# Substitutions in an antibody Fv against a glycine cleavage H protein

The most distinctive residue at this site is a lysine in a loop between two strands, the one that carries the lipoyl arm in H proteins. The target is the lipoyl-binding domain of the glycine cleavage system H protein from Phenylobacterium zucineum, and the binder is an antibody Fv. None of these designs has been made or assayed, so every structure and outcome is a prediction.

Target sequence: VATIGITAHAAEQLGDVVFVEVPEVGRQVKAGDAFAVVESVKAASDVYAPVTGEVVEANEALSGAPETVNAEPEAGGWFAKVR

Starting design: VH: QVQLQESGPGLVKPSQTLSLTCSFSGFSLDDSSVAVGWIRQPSGKGLEWLAHIRSSGLTKYNPSLKSRLTISKDTSKNQVSLKITSVTAADTAVYFCARNVGGYRGADSWGQGTLVTVSS VL: DIQMTQSTSSLSASVGDRVTITCRASQSINNYLNWYQQKPGKAVKLLIYWASNLESGVPSRFSGSGSGTDYTLTISSLQQEDFATYFCQQGFKLPFTFGQGTKLEIK

This is the structural model for those sequences.
Amino acid sequence: VATIGITAHAAEQLGDVVFVEVPEVGRQVKAGDAFAVVESVKAASDVYAPVTGEVVEANEALSGAPETVNAEPEAGGWFAKVR
Amino acid sequence: QVQLQESGPGLVKPSQTLSLTCSFSGFSLDDSSVAVGWIRQPSGKGLEWLAHIRSSGLTKYNPSLKSRLTISKDTSKNQVSLKITSVTAADTAVYFCARNVGGYRGADSWGQGTLVTVSS
Amino acid sequence: DIQMTQSTSSLSASVGDRVTITCRASQSINNYLNWYQQKPGKAVKLLIYWASNLESGVPSRFSGSGSGTDYTLTISSLQQEDFATYFCQQGFKLPFTFGQGTKLEIK
């Protein structure tokens, strides 16, 4: 099971994140597919799956607290878990 | 110039599947973070959000209707489709498609709407 | 579901009046609040997004304010073309629910 998010560098480059949309649990993704969205007032960016598999968990807390992507990009700021 | 146009059957019998198509111009669903979604309005009533699909293929559905809804896109035709299975009179409404750019900006362009009546 | 309540279903006003329309969410929505204008036979028009940002092309007499659960649309000097139904919508959690609408009518 891979935990997917963006790097601290990518979060810094985006600036303050104001919106996140995570995939639905059960979605099948292929490596390279866009499967989530992260948006700051500066830019919106697709998040690409680094692996092929099924989404088994999605971090729905981010929709209510998108700034977590900036604050904890490698911890609480994860987007999805893919098997 | 962004434009969206709904097309649908007008009249559908109960228990059948309602199929709707949104044809749009002035933007493409291959742009990052763009979504097209569906909203409906029963006569004299408020608006109900149904579903959207993003350029990435990411889909979201109204949870109360999710088992009956399917949204899909055809990027080469600039079209988004919605199917609603097992329709009843409660599905009679004007159906709108609309575009969202990004996530926090709301639906900035809407079609004129198409009336669908569910009746025997 | 987050319920969006517009306590006034109908409001009468005259051209030139300052008009406020209120919208209350059943829980905090962190400014993920949009305002729309609907006229019969016309496409719905986005006025305000993210509580207070004016959509491009919308006249400056429209403004939005509020936070948490309580949000307001203000029209500073009502014009003839502003008679319409106004809806709020939260974009915070699925499903992205709308208020019931406030119909603004000629007094």
């Amino acid at each position: 099971v891979a935990t997917i998010g963006i790097t601290a560098h990518a979060a810094e480059q985006l600036g303050d994140v104001v919106f996140v949309e995570v995939p639905e649990v059960g979605r099948q993704v292929k490596a390279g597919d866009a499967f989530a969205v992260v948006e700051s007032v500066k830019a919106a960016s697709d998040v690409y799956a680094p692996v092929t598999g099924e989404v088994v968990e999605a971090n729905e807390a981010l929709s209510g607290a998108p700034e977590t992507v900036n604050a904890e990009p490698e911890a609480g700021g994860w987007f999805a878990k893919v098997r | 110039q962004v434009q969206l146009q709904e097309s649908g059957p007008g009249l559908v019998k109960p228990s059948q599947t309602l199929s709707l198509t949104c044809s749009f111009s002035g933007f493409s669903l291959d742009d990052s973070s763009v979504a097209v979604g569906w909203i409906r309005q029963p006569s004299g009533k408020g608006l109900e959000w149904l579903a959207h699909i993003r350029s990435s293929g990411l889909t979201k559905y109204n949870p109360s209707l999710k088992s009956r809804l399917t949204i899909s896109k055809d990027t080469s035709k600039n079209q988004v489709s919605l199917k609603i299975t097992s329709v009843t009179a409660a599905d009679t409404a004007v159906y709108f498609c609309a575009r969202n750019v990004g996530g926090y900006r709301g639906a900035d362009s809407w079609g004129q709407g198409t009336l669908v009546t569910v009746s025997s | 579901d987050i319920q969006m309540t517009q306590s006034t279903s109908s409001l009468s006003a005259s051209v030139g009046d300052r008009v406020t329309i209120t919208c209350r969410a059943s829980q905090s929505i962190n400014n993920y609040l949009n305002w729309y204008q609907q006229k019969p036979g016309k496409a719905v028009k986005l006025l305000i997004y993210w509580a207070s940002n004016l959509e491009s092309g919308v006249p400056s007499r429209f403004s939005g304010s509020g936070s948490g659960t309580d949000y307001t649309l203000t029209i500073s000097s009502l014009q003839q073309e502003d008679f319409a139904t106004y809806f709020c919508q939260q974009g915070f959690k699925l499903p992205f629910t709308f208020g019931q609408g406030t119909k603004l009518e000629i007094k």

Numbering runs sequentially along each chain, without an antibody numbering scheme. Binder residues are marked VH or VL, and unmarked residues belong to the target.

In the starting model, CDR-H2 gathers around Glu21, which meets VH His52, VH Arg54, VH Leu58 and VH Lys60. CDR-H3 reaches Val18 and Glu39, while VL Tyr32 and VL Trp50 also lie against Val18. Framework residue VH Lys66 forms a salt bridge with Glu24.

## Step 1: VH K60L

Variant VH K60L is predicted to be a compromised binder. In CDR-H2, VH Lys60 rests against Glu21 and hydrogen-bonds to the backbone of Val22. With leucine, the model finds no reliable placement. A shorter side chain unable to donate a hydrogen bond probably suits this polar spot poorly. The starting design stays.

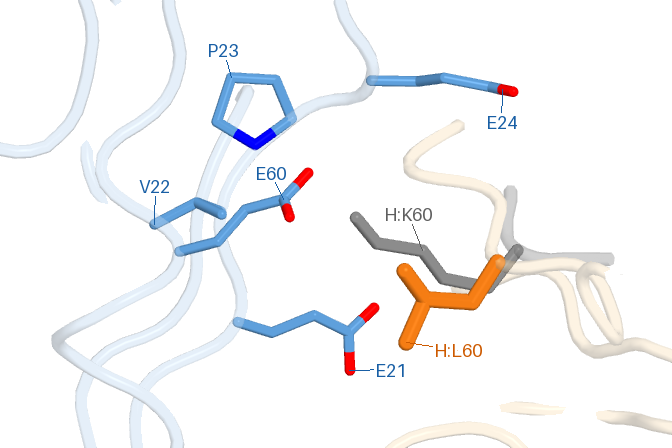
VH K60L, with the old side chain in gray, the new one in orange, and target residues including Glu21, Val22 and Glu24 in blue. The close-ups each come from a single predicted structure, whose polar contacts are dashed; the text counts only contacts that most of the models share.

## Step 2: VH S33K

VH S33K is expected to leave affinity about where it is. In CDR-H1, VH Ser33 only grazes Val37 and the stretch from Ala44 to Asp46. The lysine lies against Ala44, and VH Ser32 gains a hydrogen bond to that alanine's backbone. These additions bring no clear benefit, and serine is retained.

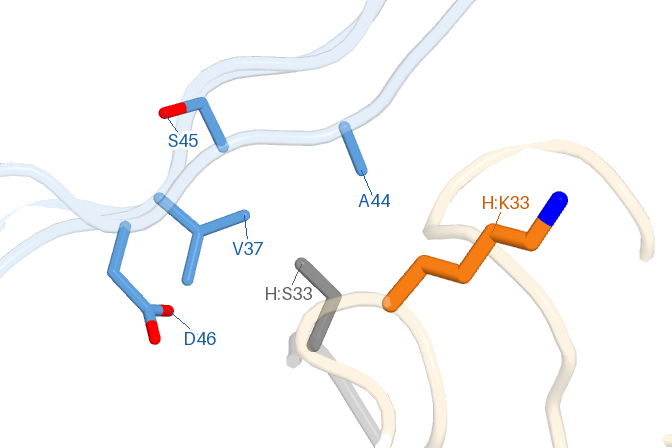
VH S33K with Val37, Ala44, Ser45 and Asp46.

## Step 3: VH H52Y

The predicted effect of VH H52Y on binding is neutral. Tyrosine preserves the hydrogen bond that this CDR-H2 histidine makes to Glu21 and adds packing there. VH Ser33 gains hydrogen bonds to the backbone of Ala44 and Ser45, and VH Arg54 pairs with Asp46. However, VH Lys60 loses its packing against Glu21 and VL Trp50 leaves Val18. Gains and losses may cancel, and the substitution is set aside.

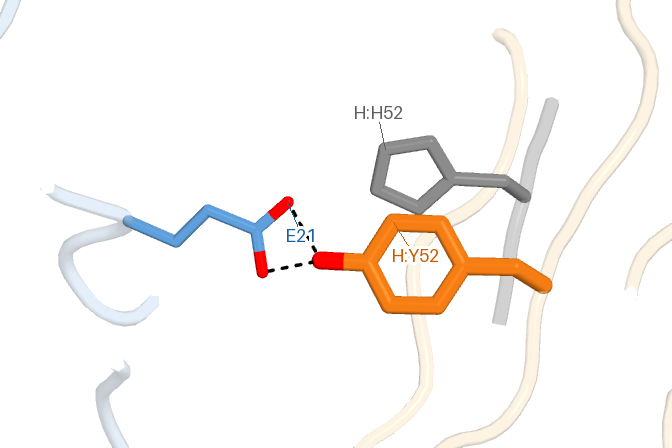
VH H52Y with Glu21.

## Step 4: VH K60R

Variant VH K60R behaves in the model as a slightly improved binder. Arginine still lies against Glu21 but trades the lysine's hydrogen bond to Val22 for a salt bridge with Glu21. The gain may be small because the new positive group sits near Arg27, and because VL Trp50 loses contact with Val18. This becomes the best design so far.

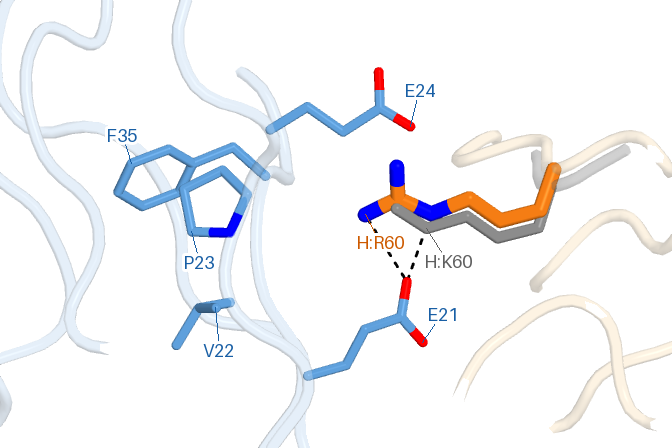
VH K60R, with the old binder laid onto the new pose, alongside Glu21, Val22, Glu24 and Phe35.

## Step 5: VL F96W

VL F96W is expected to raise affinity for the target. In CDR-L3, VL Phe96 scarcely reaches Phe19, whereas tryptophan packs against it. The larger indole ring plausibly closes a gap and buries more of the target's aromatic side chain. It is carried forward with VH K60R.

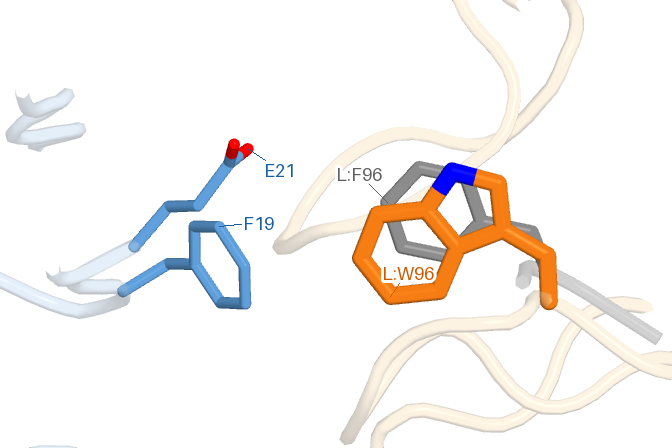
VL F96W with Phe19 and Glu21.

## Step 6: VL G91L

Judged against the best design so far, the computed effect of VL G91L on binding is probably a reduction. This CDR-L3 position only brushes Phe19, whether it holds glycine or leucine. The changes appear in VH instead: VH Ser33 loses Ala44 and Asp46, and VH Tyr104 no longer packs against Glu39, although new hydrogen bonds form to Ala44, Phe35 and Glu39. The extra bulk may shift the neighbouring loops without adding useful contact of its own. Glycine stays.

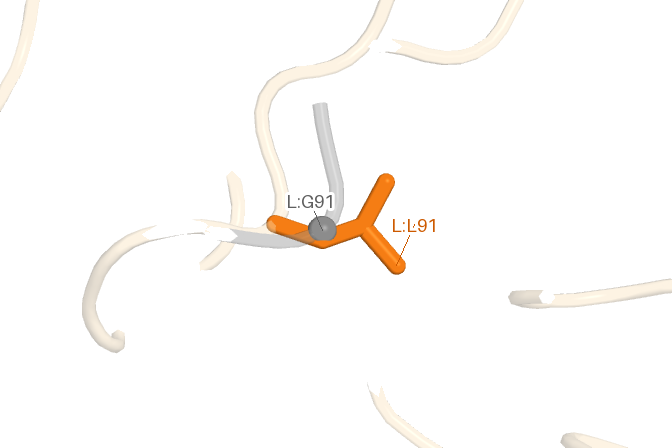
VL G91L, with no target residue close enough to be drawn.

## Step 7: VH Y104E

Variant VH Y104E is predicted to be a severely compromised binder. In CDR-H3, VH Tyr104 lies across Val18, Glu39 and Val41, and its backbone hydrogen-bonds to Glu39. The glutamate variant cannot be placed with confidence. It likely suffers both from removing a ring that covers the valines and from bringing negative charge toward Glu39. Tyrosine is kept.

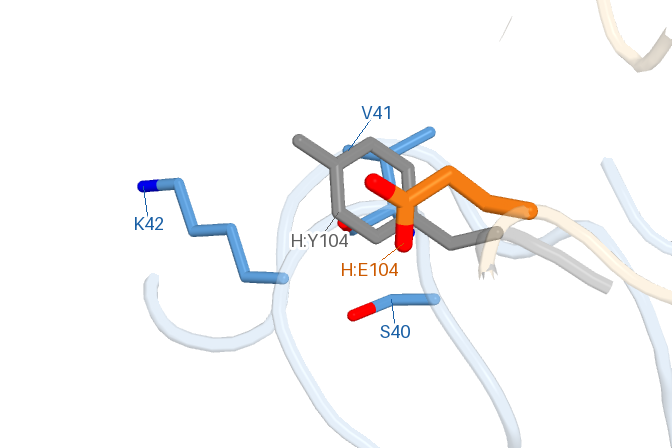
VH Y104E, with the old binder laid onto the new pose, alongside Ser40, Val41 and Lys42.

## Step 8: VH R60K

VH R60K is expected to lower affinity. Restoring lysine, now with VL Trp96 present, recovers the hydrogen bond to the Val22 backbone but gives up the salt bridge with Glu21. Other CDR-H2 contacts go too, as VH Arg54 and VH Ser56 lose Asp46 and VH Leu58 loses Ala34. This agrees with step 4 and suggests that arginine helps seat the whole loop. VH Arg60 remains.

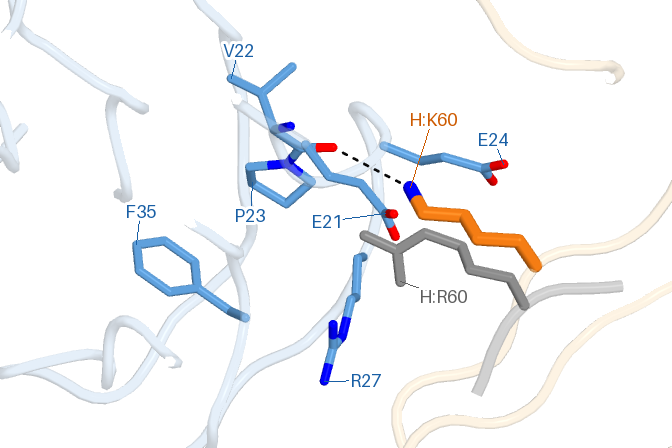
VH R60K with Glu21, Val22, Glu24, Arg27 and Phe35.

## Step 9: VH H52K/L58N

The modelled effect of VH H52K/L58N on binding is neutral. VH His52 by now has little contact with Glu21, and lysine forms a salt bridge with it. VH Asn58 keeps the leucine's packing against Ala34 and Phe35 and adds a hydrogen bond to Arg27, while VH Ser33 loses its bond to Asp46. One substitution could be offsetting the other, but the pair cannot show that. Neither is adopted here.

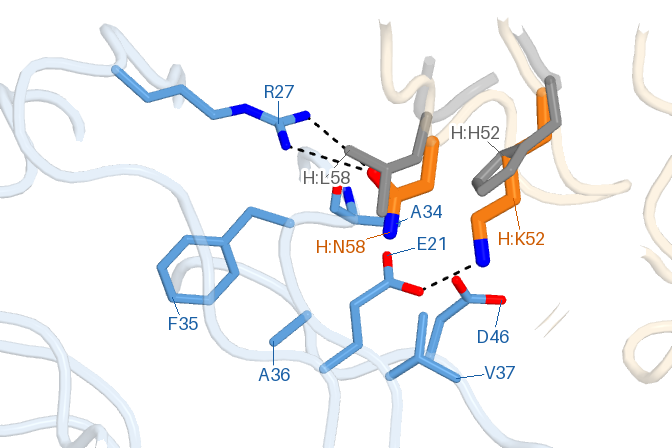
VH H52K/L58N with Glu21, Arg27, Ala34, Phe35 and Asp46.

## Step 10: VH S33M/L58N

Variant VH S33M/L58N is computed to be a far weaker binder. Beforehand, VH Ser33 touches Ala44 and hydrogen-bonds to Asp46, and VH Leu58 covers Ala34 and Phe35. Afterward there is no dependable pose, so the contacts cannot explain the drop or assign it to either substitution. The best design so far is unchanged.

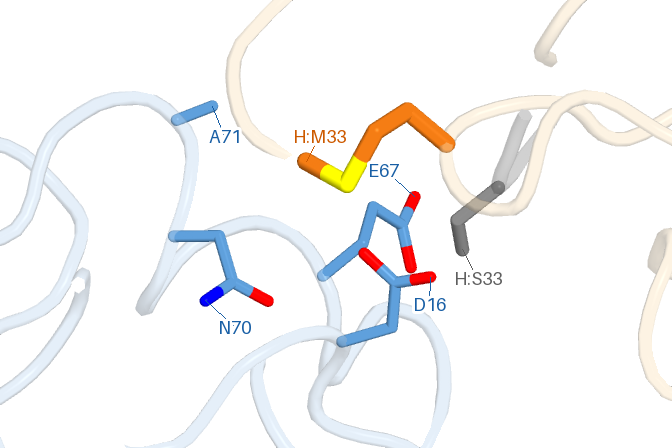
VH S33M, with the old binder laid onto the new pose, alongside Asp16, Glu67, Asn70 and Ala71.

## Step 11: VH R105E

VH R105E is expected to lower affinity sharply. VH Arg105 in CDR-H3 hydrogen-bonds to Glu39 through its backbone, and the variant has no trustworthy placement. Glutamate could make the same backbone bond in principle, so the cause may be repulsion from the acidic surface or a change in loop shape. Arginine is kept.

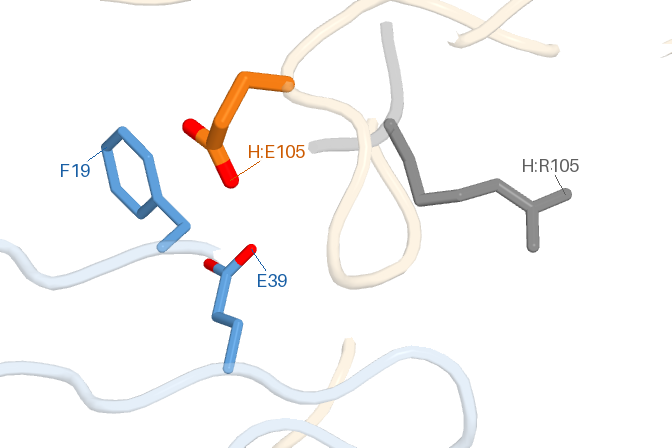
VH R105E with Phe19 and Glu39.

## Step 12: VL K93Q

The predicted effect of VL K93Q on binding is a reduction. In CDR-L3, VL Lys93 just skims Ser63, and glutamine makes no consistent contact. Across the interface, VH His52 and VH Arg54 gain contact with Glu21, while CDR-H2 loses contacts with Asp46 and Ala34. The local contacts explain little, though the positive charge may help orient the Fv on an acidic target. Lysine stays.

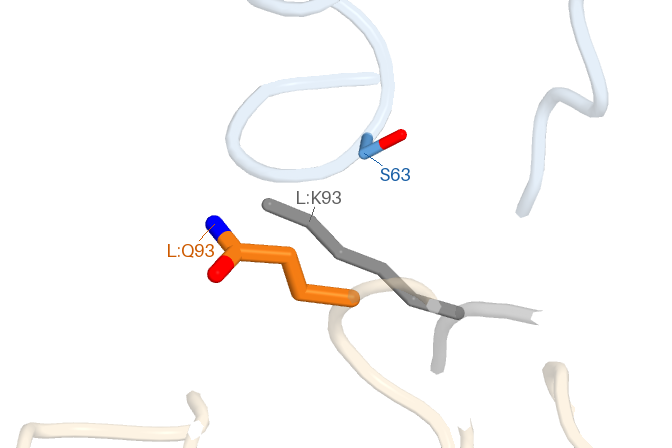
VL K93Q with Ser63.

## Step 13: VH S33M/H52K

Variant VH S33M/H52K behaves in the model as a greatly improved binder. VH Met33 gives up the serine's hydrogen bond to Asp46 but spreads over Ala43 as well as Ala44. VH Lys52 replaces a marginal histidine contact with a salt bridge to Glu21. VH Arg60 gains packing and a salt bridge with Glu24, and the backbone of VH Thr59 bonds to Arg27. In exchange, VH Tyr104 loses Glu39 and VL Tyr32 loses its packing against Val18.

Each substitution has already appeared beside VH L58N without benefit, so context matters. The two may cooperate, or VH Asn58 may mask a gain; neither is tested alone. Both are carried forward.

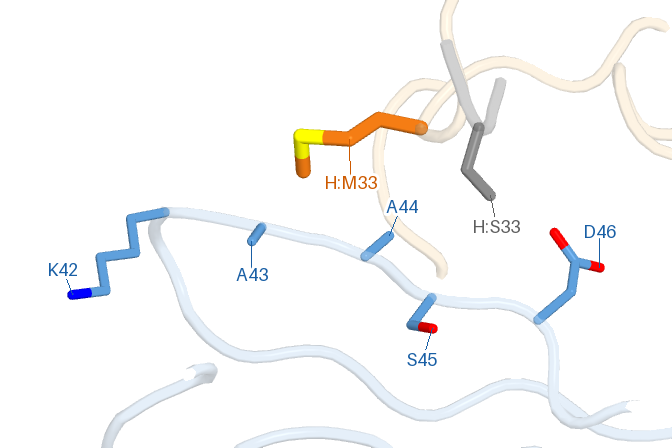
VH S33M with Lys42, Ala43, Ala44, Ser45 and Asp46.

## Step 14: VH L58N/G103S

VH L58N/G103S is expected to lower affinity. VH Asn58 keeps Ala34 and bonds to Asp46, but lacks the leucine's contact with Phe35. In CDR-H3, VH Ser103 retains the glycine's backbone bond to Glu39, adds a side-chain bond to it and touches Phe19. New packing appears at Lys42, Glu21 and Ser63, while VH Thr59 loses Arg27, VH Tyr104 loses Phe19 and VL Asn30 loses its packing against Gly64. The added polar bonds may not repay the lost packing on the aromatic rings, though the blame cannot be divided. The pair is dropped.

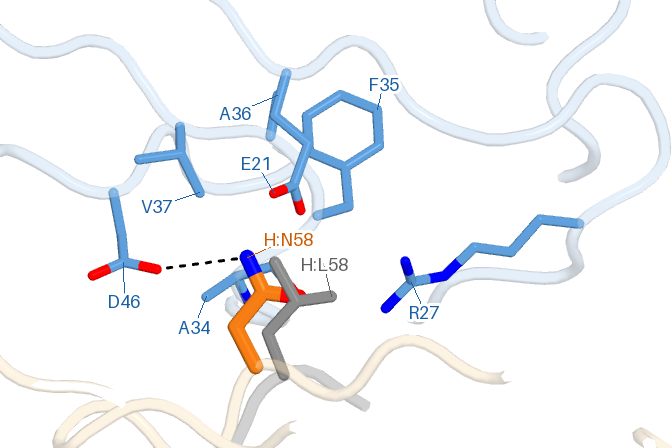
VH L58N with Arg27, Ala34, Phe35, Val37 and Asp46.

## The resulting design

The best design overall comes from step 13 and carries VH S33M/H52K/K60R and VL F96W. It is predicted to bind far better than the start, and its interface is modelled with confidence.

Final design: VH: QVQLQESGPGLVKPSQTLSLTCSFSGFSLDDSMVAVGWIRQPSGKGLEWLAKIRSSGLTRYNPSLKSRLTISKDTSKNQVSLKITSVTAADTAVYFCARNVGGYRGADSWGQGTLVTVSS VL: DIQMTQSTSSLSASVGDRVTITCRASQSINNYLNWYQQKPGKAVKLLIYWASNLESGVPSRFSGSGSGTDYTLTISSLQQEDFATYFCQQGFKLPWTFGQGTKLEIK

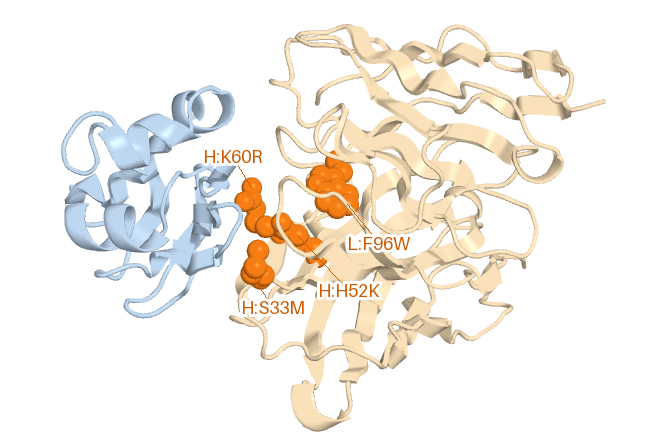
The whole final complex, with the target in pale blue, the binder in pale orange, and the side chains that differ from the start as orange spheres.

## What this target wants from a binder

The predictions favor positive side chains facing the target's acidic residues. VH Lys52 and VH Arg60 pair with Glu21, VH Arg60 and VH Lys66 with Glu24, VH Arg54 with Asp46, and VL Lys93 with Glu60. At VH position 60, arginine is preferred to lysine, and lysine to leucine.

They also favor aromatic cover over Val18, Phe19 and Val41, supplied by VH Tyr104, VL Tyr32 and VL Trp50. Tryptophan is preferred to phenylalanine at VL position 96, although its contact with Phe19 is not among the main ones in the final model. Nonpolar side chains suit the alanines: VH Leu58 over Ala34 and neighbouring Phe35, and VH Met33 over Ala43 and Ala44, the methionine being supported only together with VH Lys52.

The predictions argue most strongly against glutamate at VH positions 104 and 105 and against the pair VH S33M/L58N. They also disfavor glutamine at VL position 93 and probably leucine at VL position 91. No combination containing VH Asn58 improves predicted binding, even when it adds hydrogen bonds, so a new contact is best judged together with what the rest of the interface gives up.